Mutating a nanobody against a Pasteurellaceae helix-turn-helix domain

Target sequence: MRISDRLKQILGVKGMSIKEFSELTGISYRSAMNYLNERRYPNVEGLVKIHKALGIGITWLLTGKGVMFQSTM

Starting nanobody: EVQLVESGGGLVQPGGSLRLSCAASGSISSFLYLAWYRQAPGKGRELVAGIFRNGFAIYADSVKGRFTISRDNAKNTLYLQMNSLRPEDTAVYYCAFSLSPSNLETNADYWGQGTLVTVSS

Predicted structure:
């Protein structure tokens, strides 16, 4: 599976629209669309926004290994 | 509880097309995730395509651009359109439905009995 597939899985599991994802993460709608449609990979700033907003394990998002949701300490 | 019955499998030549159907005995709209898995002889079961309740679909890399997952909630049916079939697509295909998000690559809550797809010249 690709990074875009795992992002779609996150949105599917959470029941989020692209607009809701953009609003919650602070990623622009255009960038969110580009990530989900495999036009661009998230940069480091985008990965941090996704992690902070949704608790997503960055290793899982990038590789499929590890846990999907990582608790914050 | 729901019962799932696959249909549409068969023998087809390379480059051919098949459409698989999965008829459910009850409403499919309440499930979080509907998917097709496949298992070739001597291999583990792998995800082929899945569709979430919100409409997002995911595909295995080996089938992207060739296969399309879809559903008809009014008919309680899940579909897999398979185009440009290859010998490596030969497998038993299973539909499966999940209520919650746990290990969706290999596991689901309800399973069909499977339908055989053979791609051979």
């Amino acid at each position: 599976m690709r990074i875009s597939d795992r992002l779609k899985q996150i949105l599917g599991v959470k029941g989020m629209s692209i607009k809701e994802f953009s609003e919650l993460t602070g990623i622009s709608y255009r960038s969110a669309m580009n990530y989900l449609n495999e036009r661009r990979y998230p940069n480091v700033e985008g990965l941090v926004k996704i992690h902070k907003a949704l608790g997503i394990g960055i290793t899982w998002l990038l590789t499929g290994k590890g846990v999907m949701f990582q608790s914050t300490m | 509880e729901v019962q799932l019955v696959e249909s549409g499998g068969g023998l087809v030549q390379p480059g051919g097309s098949l459409r698989l159907s999965c008829a459910a005995s009850g409403s499919i709209s309440s499930f979080l995730y509907l998917a097709w898995y496949r298992q070739a002889p001597g291999k583990g079961r792998e995800l082929v395509a899945g569709i979430f309740r919100n409409g997002f679909a995911i595909y295995a890399d080996s089938v992207k651009g060739r296969f399309t997952i879809s559903r008809d909630n009014a008919k309680n049916t899940l579909y897999l359109q398979m185009n440009s079939l290859r010998p490596e697509d030969t497998a038993v295909y299973y539909c499966a439905f999940s209520l919650s998000p746990s290990n969706l690559e290999t596991n689901a809550d309800y399973w069909g009995q499977g339908t055989l797809v053979t791609v051979s010249s």

The target site combines helical residues (D5, R6, K8, Q9, L11, G12, V13, W60) with loop residues (M1, R2, G15, M16, G64 to M68). All structures and binding outcomes here are computed predictions, not measurements. Mutations are always in the binder, numbered sequentially along its chain. Each step is compared with the reference, the best design so far.

The first step is F to I at position 56, in CDR2. The starting design has no reliable pose, so F56 has no assignable contacts. The predicted binding verdict is strongly favorable, and this becomes the reference. I56 lies against target K8 and L11, where a compact, branched hydrocarbon probably fits better than a ring.

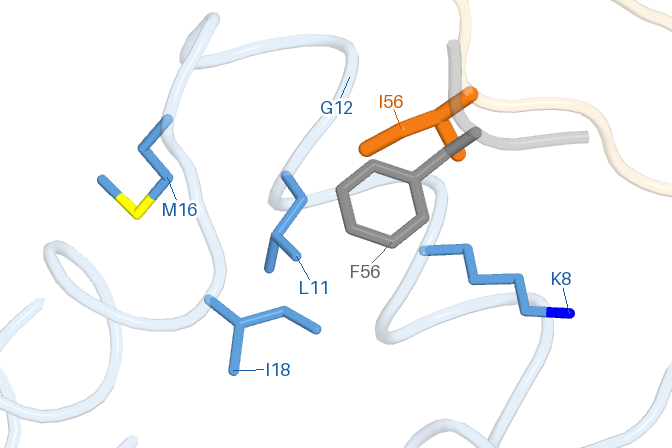
F to I at position 56 near target K8 and L11, with the old side chain gray, the new one orange and target residues blue. Here and below, any dashes link polar atoms that lie close in one sampled model; the description keeps to bonds found in a majority of the models.

Next come N to R at position 54 and E to P at position 105, in CDR3. N54 hydrogen-bonds to the target's L11 backbone and touches G15; E105 rests on target M1. This form is predicted to grip much less tightly. R54 bonds to the G15 backbone instead, and P105 only grazes target Q9. Either lost contact could be responsible.

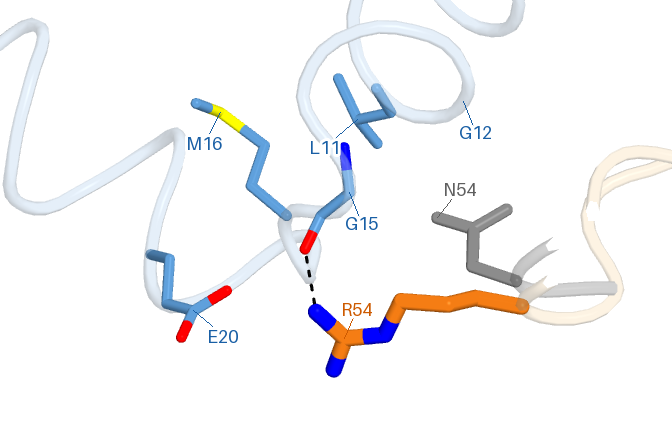
N to R at position 54, near target L11 and G15.

The third step combines Y to F at position 33, L to M at position 34 and I to F at position 56. Only I56 has steady contacts, with target K8 and L11. Binding is expected to fall sharply. The two CDR1 residues stay uninvolved, while F56 trades K8 for target I18. Binder N54 gains a bond to the target's M16 backbone, but F52 loses target V13. Given the first step, the ring is the likeliest cause.

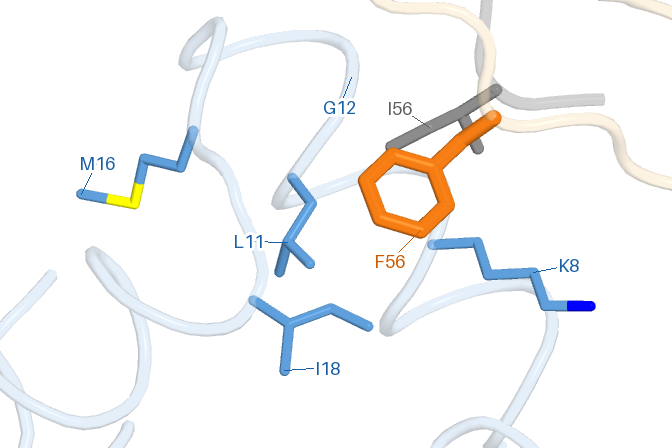
I to F at position 56, near target K8, L11 and I18.

Now take F to S at position 52 with I to Y at position 56. F52 covers target Q9, G12 and V13, and I56 covers K8 and L11. The modelled association is far weaker, with no reliable pose. Glycine leaves a flat spot on a helix, which a ring plausibly covers better than serine, though the aromatic at 56 may also hurt.

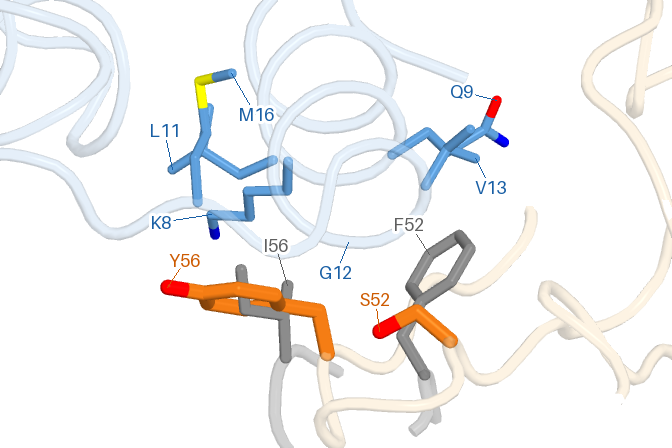
F to S at position 52 and I to Y at position 56, near target K8, L11 and G12.

The fifth step makes A to T at position 57, L to P at position 104 and N to S at position 107. A57 brushes target K8; the others have no steady partner. So mutated, the binder is predicted to bind more strongly, and all three carry forward. T57 and S107 add no contacts, but P104 settles on target Q9 and M68. Binder N103 now hydrogen-bonds to the target's G64 and G66 backbone, and E105 forms a salt bridge with target R6, although P101 loosens from target V13. Proline may stiffen CDR3 in a useful shape, but its effect is not isolated.

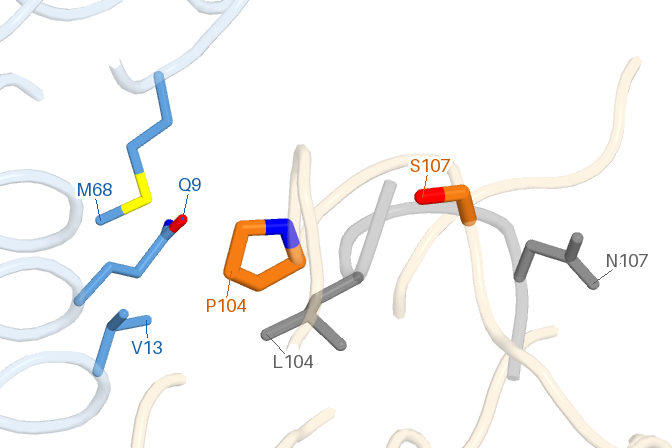
L to P at position 104 and N to S at position 107, near target Q9, V13 and M68.

Then comes S to D at position 102, where serine just reaches target M68. The predicted verdict is about neutral, so serine stays. D102 makes a backbone-to-backbone hydrogen bond with M68, which needs no particular side chain, so the carboxylate probably adds little.

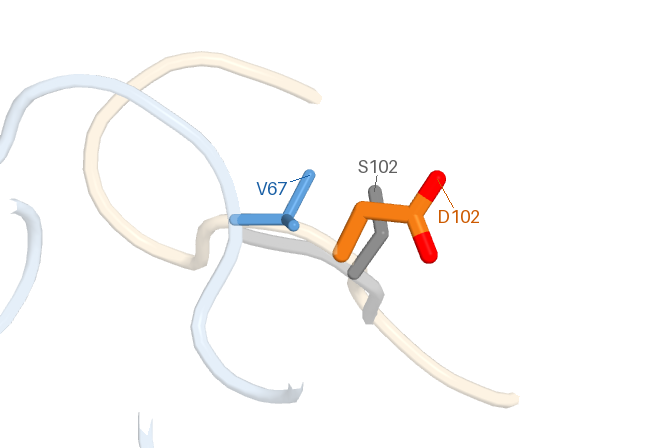
S to D at position 102, beside target V67.

The seventh step is F to V at position 52, I to V at position 56 and P to H at position 104. The old residues cover the target's Q9/G12/V13, K8/L11 and Q9/M68 patches, respectively. The predicted grip is much looser, and no dependable pose emerges. Two hydrophobic side chains shrink as the proline's constraint disappears, and any of these could matter.

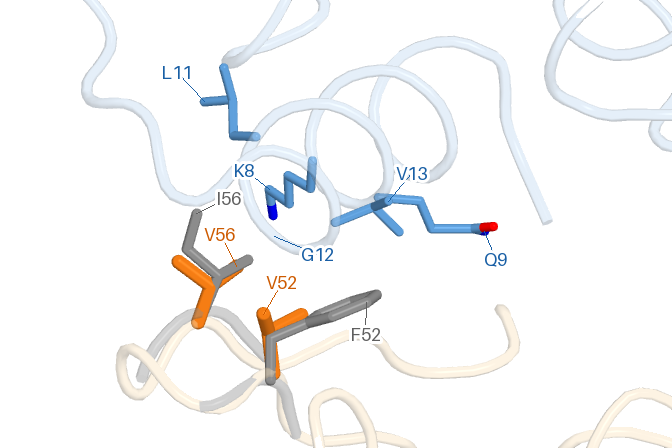
F to V at position 52 and I to V at position 56, overlaid on the reference pose near target K8, L11 and G12.

Next are T to S at position 57, P to D at position 101 and E to M at position 105. T57 and P101 skim target K8 and V13, while E105 touches target M1, pairs with R6 and hydrogen-bonds to Q9. Binding is expected to drop steeply. S57 and D101 remain marginal. M105 touches M1 and Q9 but cannot form a salt bridge, and binder N103 loses its bonds to the target backbone. Those polar losses probably outweigh a new contact between P104 and target V13.

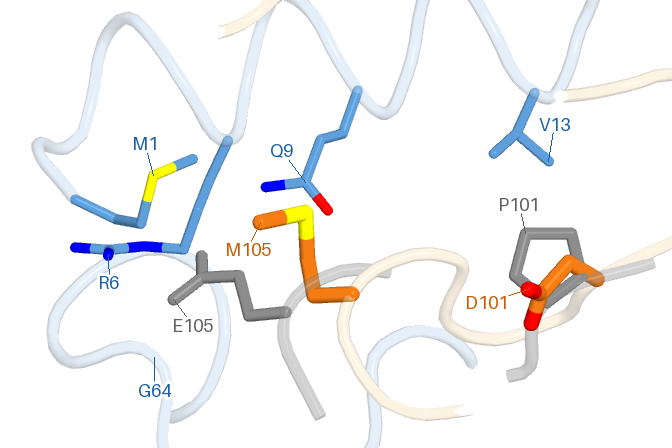
P to D at position 101 and E to M at position 105, near target R6, Q9 and V13.

The ninth step brings F to L at position 52, N to Q at position 54 and I to P at position 58. F52 lies over target G12 and its neighbors, N54 bonds to target L11, and I58 meets target M1, K8 and Q9. The computed association is much weaker, without a trustworthy pose. Proline could distort the strand, but the lost ring or longer amide might equally be at fault.

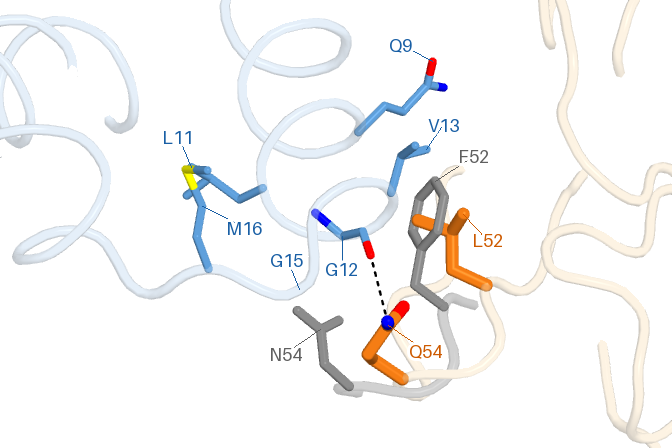
F to L at position 52 and N to Q at position 54, near target L11, G12 and V13.

Now consider L to H at position 32, F to D at position 52 and I to Y at position 58. L32 touches target V13, with F52 and I58 continuing along that helix. This binder is predicted to bind far less strongly, again with no settled pose. Burying a charge against target G12 and V13 would be costly, though the mutations cannot be separated.

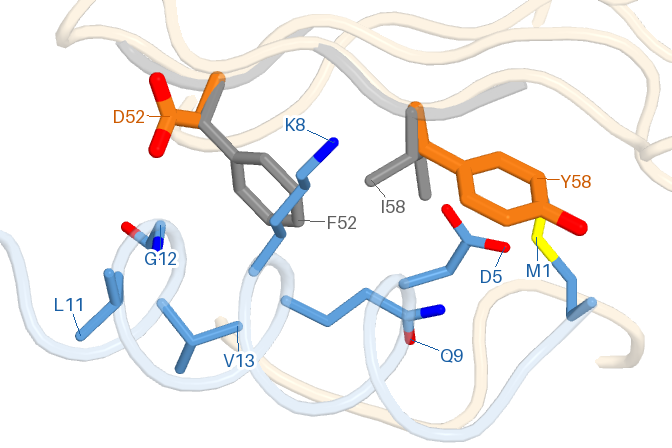
F to D at position 52 and I to Y at position 58, overlaid on the reference pose near target K8, Q9 and G12.

The eleventh step pairs S to V at position 102 with E to W at position 105. S102 grazes target M68, and E105 holds target R6 and Q9. The predicted verdict is strongly unfavorable. V102 stays peripheral, while W105 touches target M1, D5 and Q9 without the salt bridge. Its bulk may also displace binder L47 and I58, which both lose target M1.

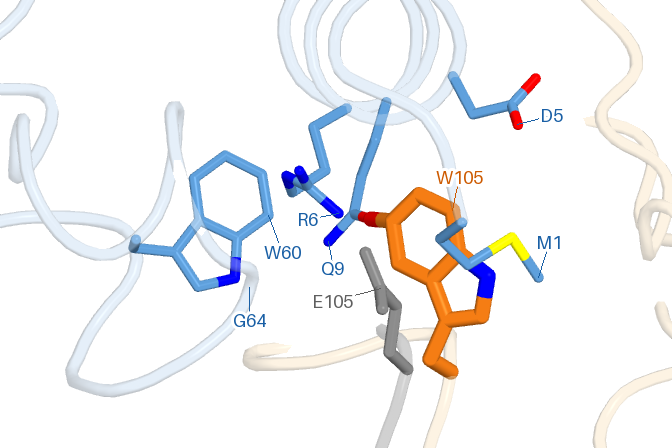
E to W at position 105, near target M1, R6 and Q9.

Then come I to L at position 58, S to Y at position 102 and P to Y at position 104. I58 contacts target M1, K8 and Q9, S102 brushes M68, and P104 sits on Q9 and M68. This form is modelled as gripping much less tightly. L58 swaps Q9 for target D5, Y102 reaches target F69, and Y104 hydrogen-bonds to Q9. However, binder N103's bonds to the target backbone and E105's salt bridge vanish, suggesting that the tyrosines rearrange CDR3.

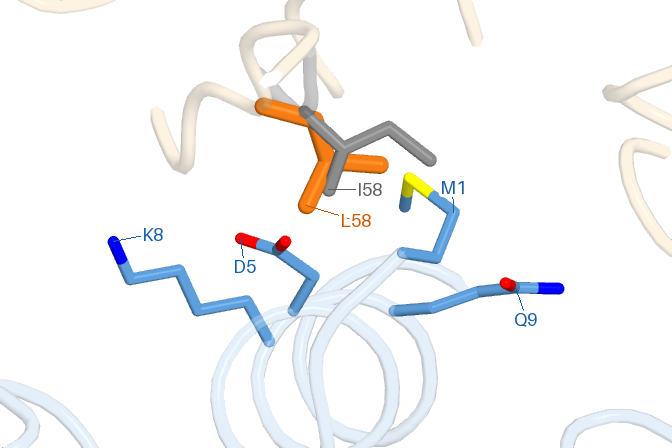
I to L at position 58, near target M1, D5, K8 and Q9.

The thirteenth step is E to D at position 105, shortening the partner of target M1, R6 and Q9. Binding is expected to decrease. D105 keeps only the Q9 hydrogen bond. Binder N103 also lets go of target G64 and G66, and P104 moves from target M68 to V13. Charge alone seems insufficient without glutamate's reach.

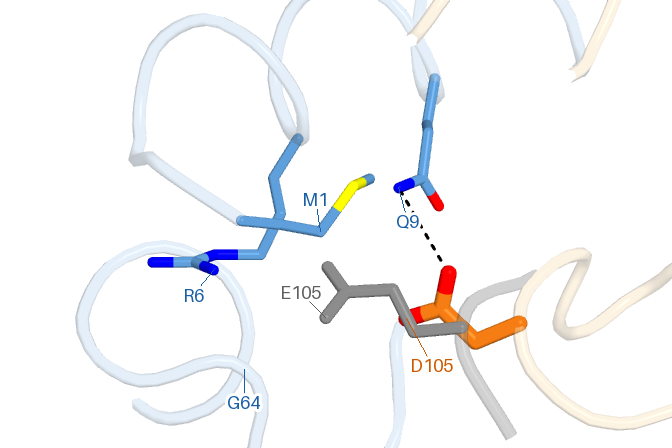
E to D at position 105, near target M1, R6 and Q9.

Next is N to Y at position 54, replacing the hydrogen-bond partner of the target's L11 backbone. The predicted association is far weaker. Y54 merely rests on target G15. Like arginine earlier, it is probably too long to reproduce asparagine's close bond.

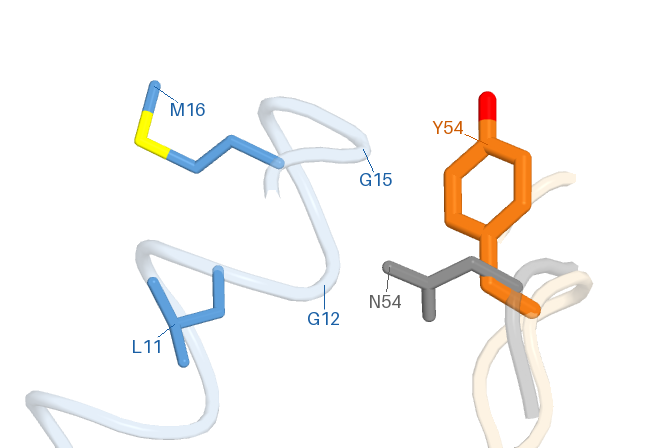
N to Y at position 54, near target L11 and G15.

The fifteenth step makes L to V at position 32 and L to N at position 99. L32 touches target V13, while L99 has no steady contact. This binder is predicted to bind more strongly, and both mutations enter the reference. V32 still touches V13 and N99 remains unengaged, so the contacts do not explain the gain.

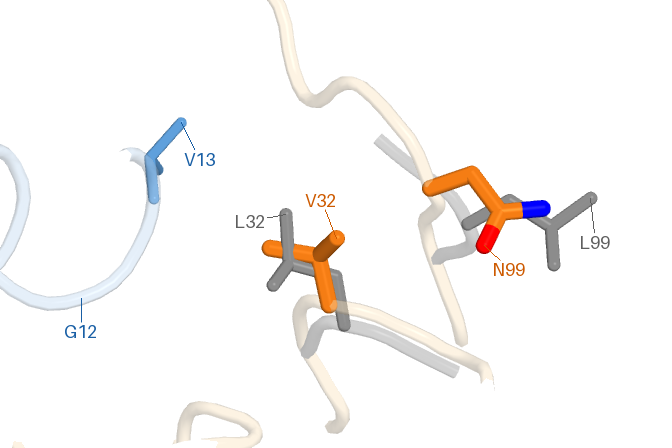
L to V at position 32 and L to N at position 99, with target G12 and V13.

Then take I to L at position 58, N to H at position 103 and P to Y at position 104. I58 meets target M1, K8 and Q9, N103 hydrogen-bonds to target W60, G64 and G66, and P104 touches Q9 and M68. The predicted verdict is heavily unfavorable. L58 exchanges M1 for target D5, H103 has no steady partner, and Y104 shifts to target V13. Binder E105 loses its bonds to target R6 and Q9, suggesting that these CDR3 residues work together.

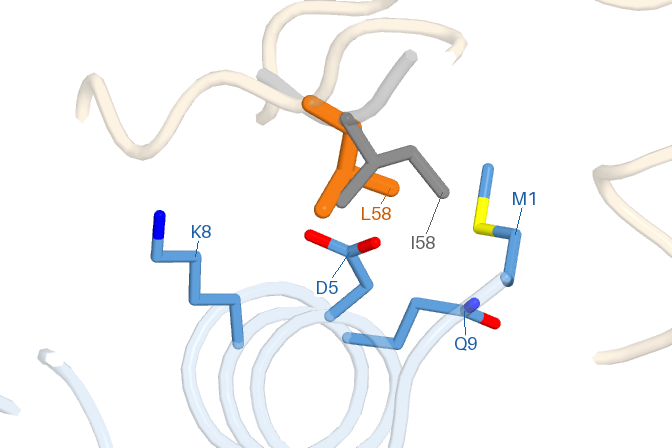
I to L at position 58, near target M1, D5, K8 and Q9.

The best design comes from the fifteenth step. It carries V32, I56, T57, N99, P104 and S107, has a confident modelled interface, and is predicted to bind far better than the start.

Final nanobody: EVQLVESGGGLVQPGGSLRLSCAASGSISSFVYLAWYRQAPGKGRELVAGIFRNGITIYADSVKGRFTISRDNAKNTLYLQMNSLRPEDTAVYYCAFSNSPSNPETSADYWGQGTLVTVSS

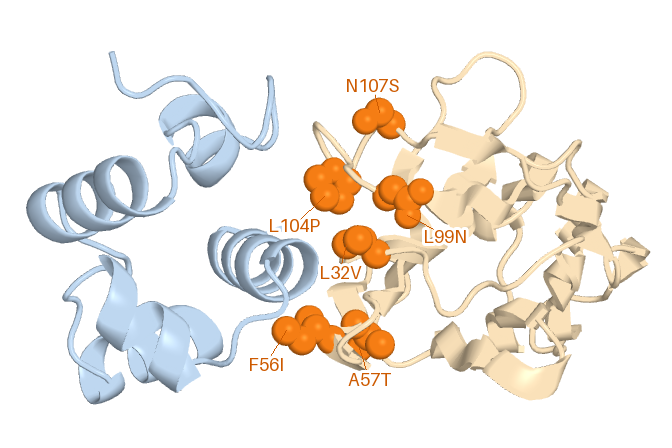
The final complex, with the target pale blue, the binder pale orange and side chains that differ from the start as orange spheres.

The predictions favor hydrophobic cover along the target's first helix: binder F52 over G12, I56 on K8 and L11, I58 on M1, K8 and Q9, and V32 on V13. They also favor precise polar partners: binder N54 for the target's L11 backbone, N103 for W60, G64 and G66, and E105 for R6 and Q9, with P104 against Q9 and M68. In the framework, binder L47 touches target M1, while D61 and K64 pair with target R2 and D5, though each also lies near a like charge.

The clearest things to avoid are a ring at binder position 56, a bulky residue at 54 and a shorter acid at 105. Replacing F52, I58, N103 or P104, or removing the charge at 105, also looks unfavorable, although that evidence comes only from combined mutations.